The target was the Smg protein homolog of Halorhodospira halophila. Its site was a largely helical surface on which aromatic and methionine side chains lay among many acidic residues.

Target sequence: MKQNVFEVLMYLFENYLYNDEEPGDRDSLESELHEAGFSAMEIRKAFEWLDALADSRVLPAAPSGKSSIRLFGEPELARLDTETRGFILYLEQVGILTAESRELVLDRILALDDHEVDLDTVKWVILMVLFNRPGEEEAYNWMENLMFDVPTHLVH

Starting sequence of the 86-residue minibinder: SPGRRRIVTPEEHAEMRADLKELLQTSRAIRREFQRQGISYEEFLEAAKAFFRALRAAIRERDVEEFHRIFDEWREFAREVEEALQ

Folding the sequences together gives this model.
Amino acid sequence: MKQNVFEVLMYLFENYLYNDEEPGDRDSLESELHEAGFSAMEIRKAFEWLDALADSRVLPAAPSGKSSIRLFGEPELARLDTETRGFILYLEQVGILTAESRELVLDRILALDDHEVDLDTVKWVILMVLFNRPGEEEAYNWMENLMFDVPTHLVH
Amino acid sequence: SPGRRRIVTPEEHAEMRADLKELLQTSRAIRREFQRQGISYEEFLEAAKAFFRALRAAIRERDVEEFHRIFDEWREFAREVEEALQ
């Protein structure tokens, strides 16, 4: 059970999805991942995760309907500690996440195989979600500040 | 030599990710010291971001040797800044 789907996602993101370089077709990417030493199961699950992300981008999310504080369900409480949940809510409060992208982030976190997901992993999932949306240049602008933990209200 | 691009193993990739995380952690620690002393850290932060971008570019090019060269430069730069803050 020591699968590392997230490691495959990071490999793809760091080499293709974050940059403006176009990746090759899926068969070429799968061959590269196999040659690198990732297992067929890890590769399959990673592409399934990415396919679901792409599908969610074009599908309407359930309306949040409310600006009230989002309550977390049992699966989310099992995977995310209080600090990480607070971080997600904070990003929504300051407008980096919308209710729609917040729900997509949570959905993509729950689709990972990991028992618990630490804050660093959540930051990368957030970037993958936001990079996959219109306005990629805006994601580049704040991505470094997110990773460096630089509050935008403190830096001018 | 085989040029700048080659297959990067999962182990090599994980090591480079760990090094990026170390850069981020070191940057945060140094910035806290700037803040404690009341000194602006803007120039340091921009340098740290430049190292971060260069390291990620080396990952994209699959250039493990260049990655480690840049990371060694980062470590030396960070050490010099830490010494200057003492």
């Amino acid at each position: 059970m020591k699968q590392n789907v997230f490691e495959v996602l990071m490999y793809l993101f760091e080499n293709y999805l974050y940059n403006d370089e176009e990746p090759g077709d899926r068969d070429s990417l799968e061959s590269e991942l196999h040659e690198a030493g990732f297992s067929a199961m890890e590769i399959r699950k990673a592409f399934e995760w990415l396919d679901a992300l792409a599908d969610s981008r074009v599908l309407p999310a359930a309306p949040s309907g409310k600006s009230s504080i989002r309550l977390f369900g049992e699966p989310e409480l099992a995977r995310l500690d209080t600090e990480t949940r607070g971080f997600i809510l904070y990003l929504e409060q300051v407008g980096i996440l919308t209710a729609e992208s917040r729900e997509l982030v949570l959905d993509r976190i729950l689709a990972l195989d990991d028992h618990e997901v630490d804050l660093d992993t959540v930051k990368w999932v957030i970037l993958m979600v936001l990079f996959n949306r219109p306005g990629e240049e805006e994601a580049y602008n704040w991505m470094e500040n997110l990773m460096f933990d630089v509050p935008t209200h403190l830096v001018h | 030599s085989p040029g700048r691009r080659r297959i990067v193993t999962p182990e090599e990739h994980a090591e480079m990710r760990a090094d990026l995380k170390e850069l981020l952690q070191t940057s945060r620690a140094i910035r806290r010291e700037f803040q404690r002393q009341g000194i602006s850290y803007e120039e340091f932060l921009e340098a740290a971001k430049a190292f971060f971008r260069a390291l990620r570019a080396a990952i994209r090019e699959r250039d493990v040797e260049e990655f480690h060269r840049i990371f060694d430069e980062w470590r030396e730069f960070a050490r010099e800044v830490e010494e200057a803050l003492q």

All structures and binding effects described here were predicted by computation and do not represent experimental findings. Substitutions refer to the binder, and each mutant was compared with the reference, the best design up to that point, beginning with the starting sequence.

In R5->Y/R17->N, two arginines were replaced: R5, in the N-terminal loop, had formed a salt bridge with target E21, while R17, in helix 1, had paired with target E7 and rested on M10. The predicted interaction suffered greatly. The mutant could not be placed reliably, perhaps because it lost positive charge facing an acidic surface.

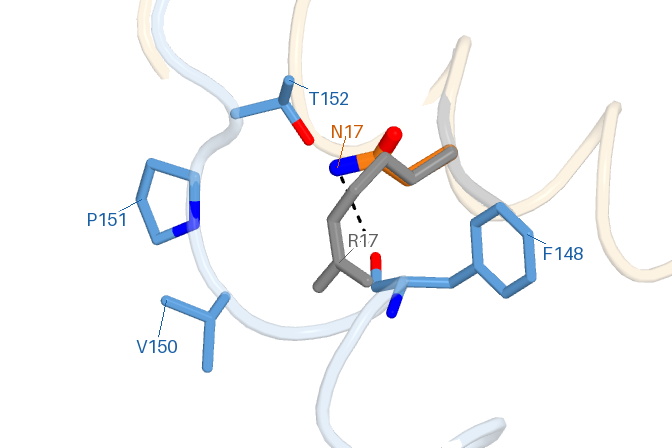
R17->N near target F148, V150 and P151, with the reference overlaid on the new pose (old side chain gray, new side chain orange, target residues blue). The close-ups each come from a single predicted structure, whose polar contacts are dashed; only those that persist from model to model count as bonds in the text.

R17->M/S27->A altered the same arginine together with S27, which lay against target F148 farther along helix 1. With these adopted, the target was predicted to be held more weakly. M17 touched target M10 and W124, and A27 still met F148, but the salt bridge to E7 and the hydrogen bond from binder H13 to target E14 disappeared. Either substitution could have been responsible.

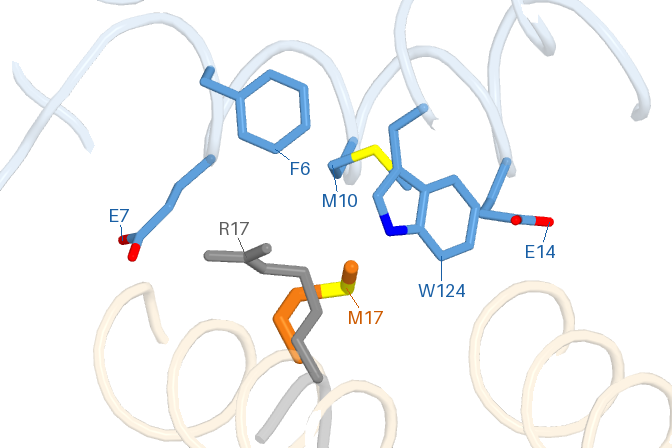
R17->M beside target E7, M10 and W124.

K49->R exchanged a helix 2 lysine that hydrogen-bonded to target N145 and leaned on F148. The reference was computed to be the better binder by far. No dependable pose emerged. Because the charge was conserved, the bulk or geometry of the guanidinium group was the likelier cause.

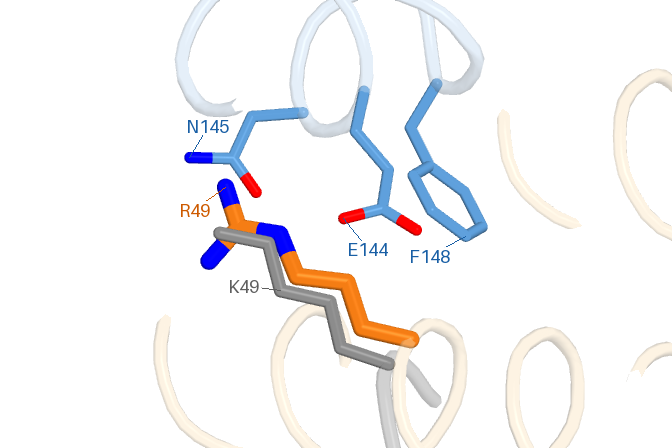
K49->R beside target E144, N145 and F148.

P10->T replaced a proline early in helix 1 that sat against target A36, G37 and F38. This substitution disfavored predicted binding and left the binder's position uncertain. Proline often suits the first turn of a helix, and the beta-branched threonine may have fitted this spot less well.

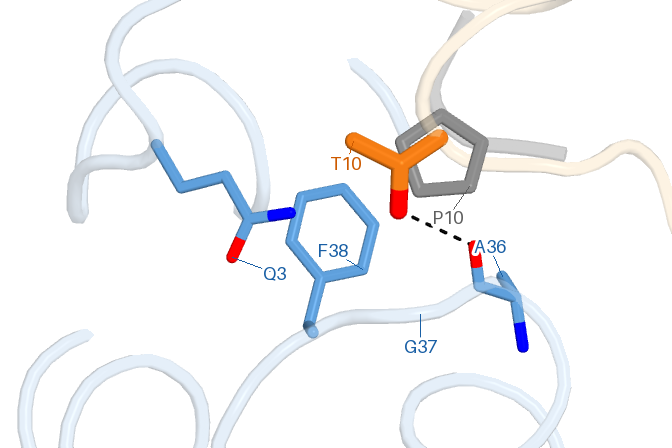
P10->T beside target A36, G37 and F38.

P10->K/F52->K changed that proline along with F52 of helix 2, whose ring contacted target M143, M147 and F148. When the binder took on both lysines, its modelled engagement was severely impaired. There was no reliable pose to inspect, but placing a charge among the hydrophobic neighbors of binder position 52 was a plausible cost.

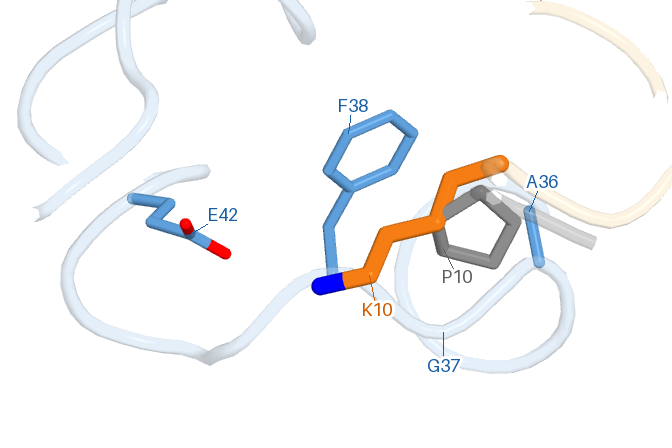
P10->K beside target A36, G37, F38 and E42.

P10->K/R17->M replaced the proline on target A36 to F38 and the arginine on target E7 and M10. For this mutant, predicted binding was higher, and it became the reference. K10 kept the contacts with target G37 and F38 and made a main-chain hydrogen bond with A36, while M17 lay on target M10 and W124. The backbone of binder V8 also bonded to target Y11. The binder's N-terminal end may thus have been better seated, although neither substitution was tested alone here.

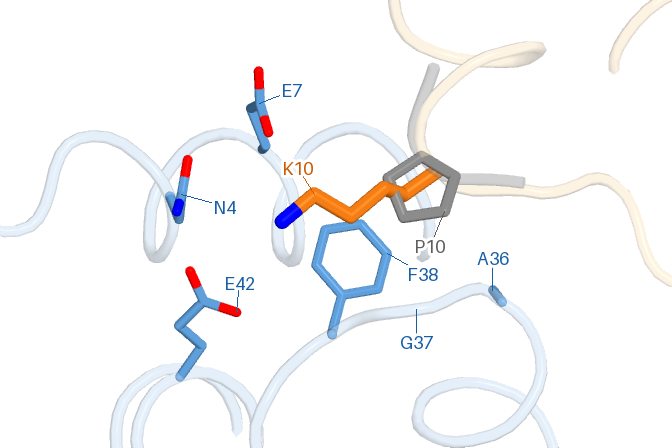
P10->K among target N4, E7, A36, G37, F38 and E42.

A48->L enlarged a helix 2 alanine that touched target F148. The computed interaction probably suffered. L48 still reached F148, but binder S27 and L45 lost contact with that ring, and binder K49 lost its hydrogen bond to target N145. The larger side chain may have displaced its neighbors in this sequence.

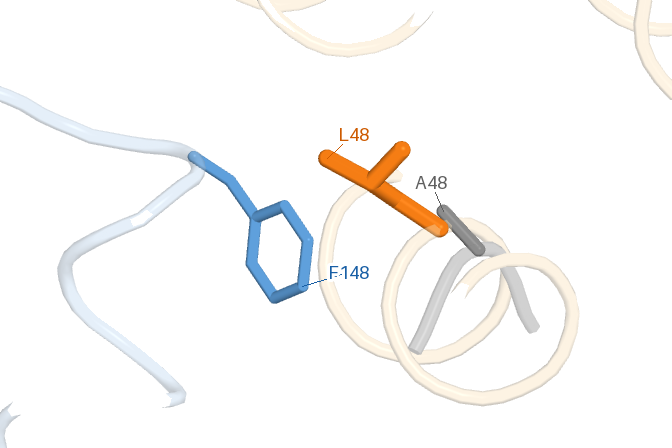
A48->L beside target F148.

In A14->L/L23->F/A48->L/V64->R, A14 of helix 1 had only grazed target E7, L23 and A48 had both touched target F148, and V64 of helix 3 had no lasting contact. With this set adopted, the target was predicted to be held more tightly, and the mutant became the reference. L14 now rested on target E7, F23 and L48 met F148, and R64 stayed unengaged. Binder H13 gained hydrogen bonds to target E7 and binder L20 reached target W124, although binder K49 largely withdrew. Fuller packing along helix 1 was a possible explanation, but no single substitution could be credited.

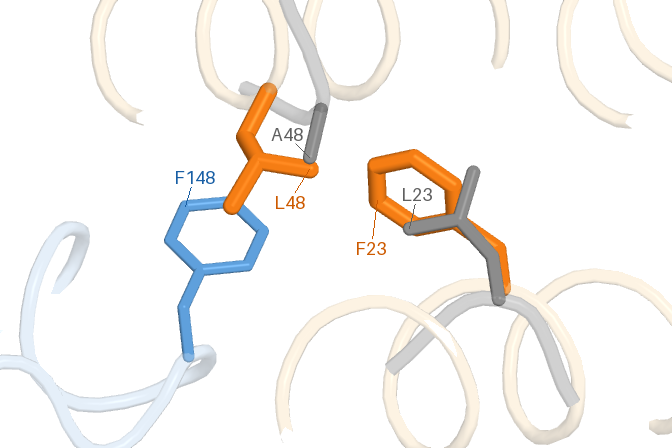
L23->F and A48->L beside target F148.

L14->Q put an amide in place of the leucine resting on target E7. The reference remained much the better binder in the prediction, and the mutant found no convincing pose. Leucine may have covered the aliphatic part of the glutamate side chain in a way that polar glutamine could not.

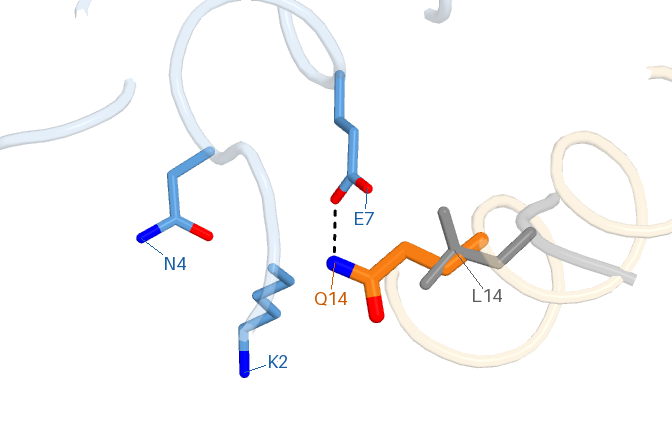
L14->Q beside target K2, N4 and E7.

H13->F/K21->R/R28->Q/K49->R spanned helices 1 and 2. H13 had hydrogen-bonded to target E7 and touched M10 and Y11, and R28 had formed salt bridges with target D120 and D149. K21 had only brushed target D118 and D120, as K49 had N145 and F148. Together the substitutions strongly disfavored predicted binding, leaving no trustworthy pose. Lost polar bonds may have contributed, as may K49->R, which had been unfavorable alone.

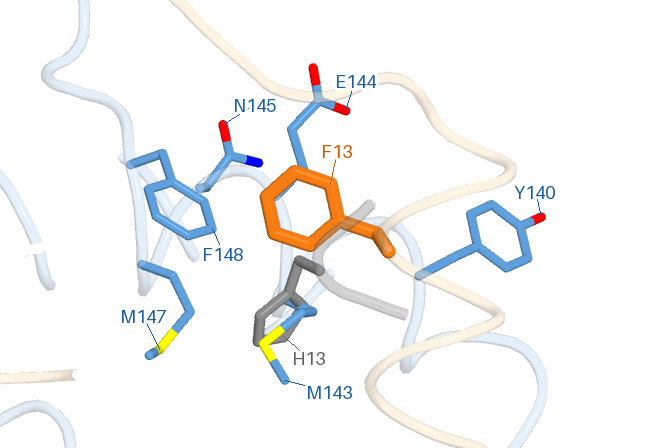
H13->F near target Y140, M143, M147 and F148, with the reference overlaid on the new pose.

L14->K/R31->Y altered the leucine on target E7 and a helix 1 arginine that lay along target D149 and bonded to its backbone. With both in place, the expected engagement was greatly impaired, and new contacts could not be assigned. Although lysine could in principle pair with E7, the result was consistent with a preference for a nonpolar residue at binder position 14. Removing R31 from an acidic neighbor may also have mattered.

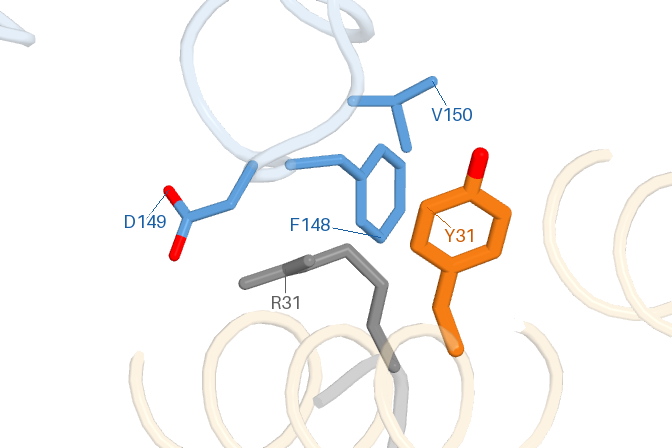
R31->Y beside target F148, D149 and V150.

L48->A returned the leucine on target F148 to alanine. For this mutant, predicted binding was about steady, and the reference kept L48. A48 still touched F148. Binder S1 gained hydrogen bonds to target E22 and D25, while binder R53 lost its salt bridge with target E144. The leucine therefore seemed to have added little to the earlier combined gain.

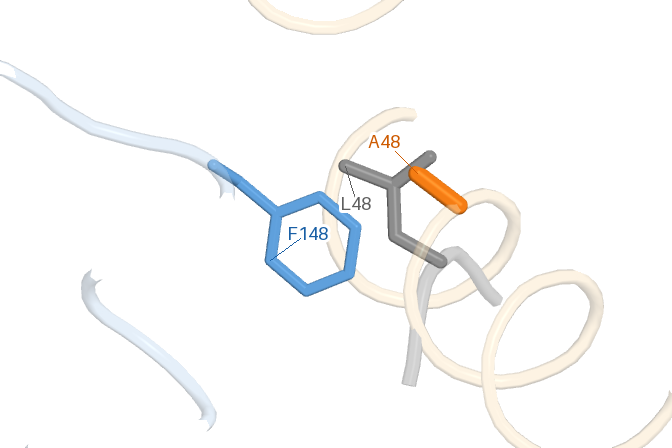
L48->A beside target F148.

I7->H/V8->W/T9->I/Y41->N changed binder loop residues. I7 had nestled against target E32, E35 and A36, and V8 against target Y11, whereas T9 and Y41 had scarcely reached target A36 and P151, respectively. The modelled interaction suffered heavily. No pose was well defined, but the rings at positions 7 and 8 may have fitted poorly where compact aliphatic groups had been.

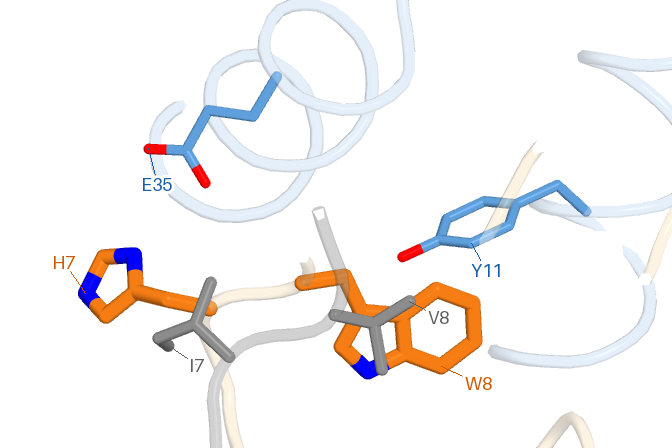
I7->H and V8->W near target Y11 and E35, with the reference overlaid on the new pose.

F23->Q/R28->L replaced the ring on target F148 and the arginine that paired with target D120 and D149 close to the like-charged K123. With these adopted, the target was predicted to be held far more weakly. The binder's placement was unresolved. A polar group facing an aromatic ring and a hydrophobic group facing carboxylates could each have been a mismatch.

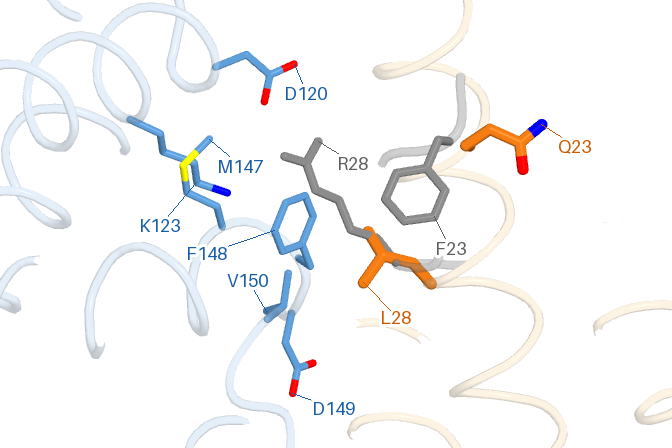
F23->Q and R28->L beside target D120, K123, F148 and D149.

K10->V/L45->M affected both ends of the interface. In the reference, K10 bonded to the backbone of target A36, touched G37 and F38 and formed a salt bridge with E42, while L45 of helix 2 lay on target F148 and V150. The reference was predicted to outperform this mutant by a wide margin, and no credible pose was obtained. Valine, like the threonine tried earlier, is uncharged and beta-branched, which may not suit position 10, but an effect of M45 could not be excluded.

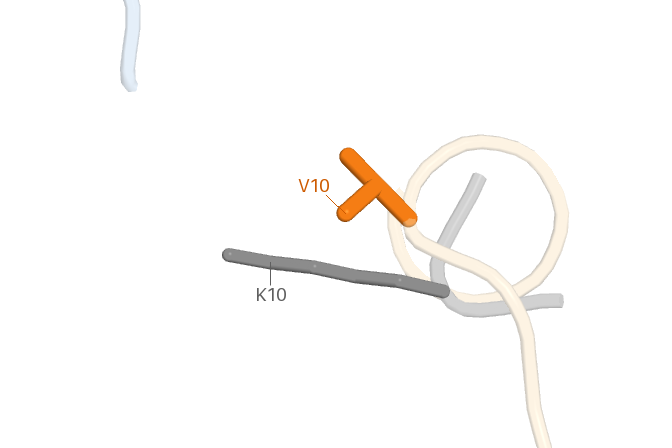
K10->V, with the reference overlaid on the new pose.

M17->R restored the original arginine where methionine touched target M10. The substitution slightly favored predicted binding, and the mutant became the reference. R17 kept the M10 contact and both packed and paired with target E7. Binder L24, K49 and R56 gained contacts with target D120, F148 and Y140, respectively, whereas binder R56 lost a salt bridge with target E14. Arginine probably helped by offering both an aliphatic stem and a charged tip.

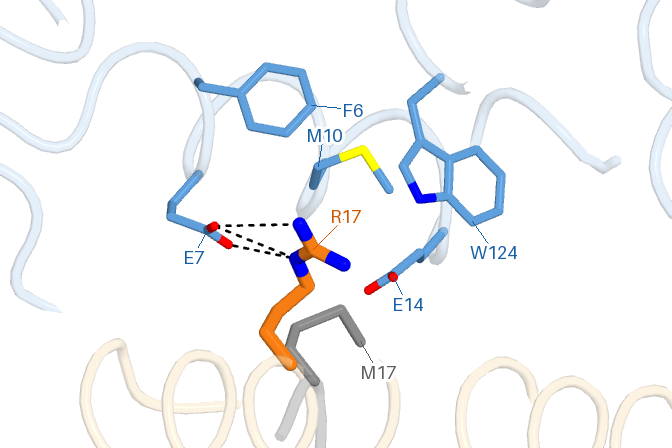
M17->R beside target E7, M10 and W124.

Q35->H/R56->M changed a helix 1 glutamine with no persistent contact and a helix 2 arginine lying on target Y18, Y140 and M143. When the binder took these on, its computed engagement was roughly preserved, and the reference was retained. M56 touched target W124 and Y140 and bonded to Y18 through its backbone, while H35 remained free. Position 56 appeared to rely more on a long side chain than on charge.

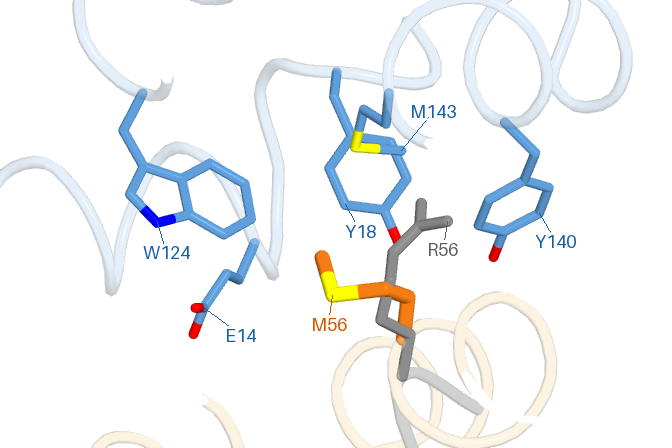
R56->M beside target Y18, W124, Y140 and M143.

Q25->R/Q35->H replaced two helix 1 glutamines, neither in regular contact with the target. For this mutant, predicted binding was essentially unchanged, and the substitutions were not carried forward. R25 found no partner, whereas H35 touched target V155 and bonded to its backbone. Such peripheral gains may have been offset as binder L24 and L45 lost contact with target M147 and V150, respectively.

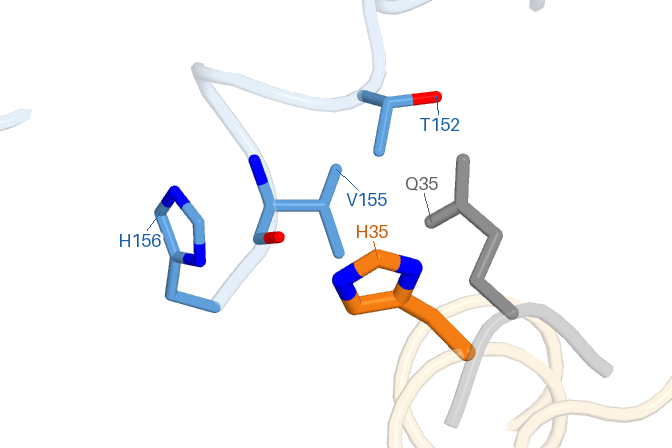
Q35->H beside target T152, V155 and H156.

The best design overall was the reference obtained with M17->R. It differed from the start by P10->K/A14->L/L23->F/A48->L/V64->R and was predicted to bind far better, with a confidently modelled interface.

Final sequence: SPGRRRIVTKEEHLEMRADLKEFLQTSRAIRREFQRQGISYEEFLEALKAFFRALRAAIRERDREEFHRIFDEWREFAREVEEALQ

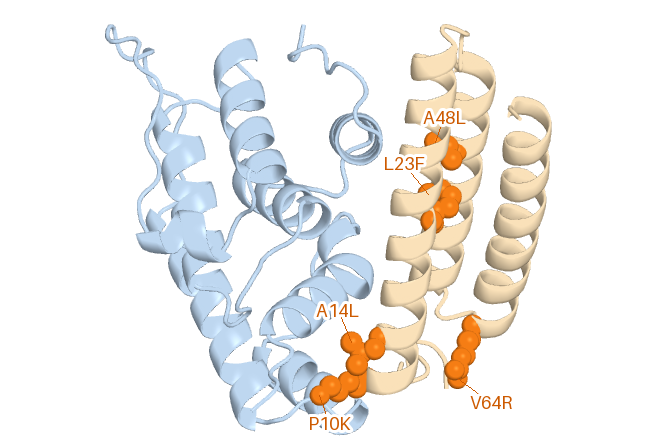
The whole final complex, with the target in pale blue, the binder in pale orange and the side chains that differ from the start as orange spheres.

Taken together, the predictions favored a binder anchored on two regions of the target. At the first, around target E7, M10, Y11 and A36 to E42, they favored compact aliphatic residues at binder positions 7 and 8, lysine at 10, a hydrogen-bonding histidine at 13, leucine at 14 and, by a small margin over methionine, arginine at 17. At the second, target F148 and its neighbors were enclosed by the hydrophobic binder residues F23, L24, L45 and F52, with K49 alongside and either alanine or leucine at 48. Basic binder residues lined the rim, with K21, R28, R31, R53 and R62 pairing with target D118, D120, D149, E144 and E32, respectively. Binder positions 25, 35 and 56 tolerated the substitutions tried.

The clearest things to avoid, each unfavorable as a single substitution in the predictions, were threonine at binder position 10, glutamine at 14 and arginine at 49. Combined mutants argued, less conclusively, against bulky rings at 7 and 8, polar or charged residues at 23 and 52, and removal of the arginines facing target D120 and D149.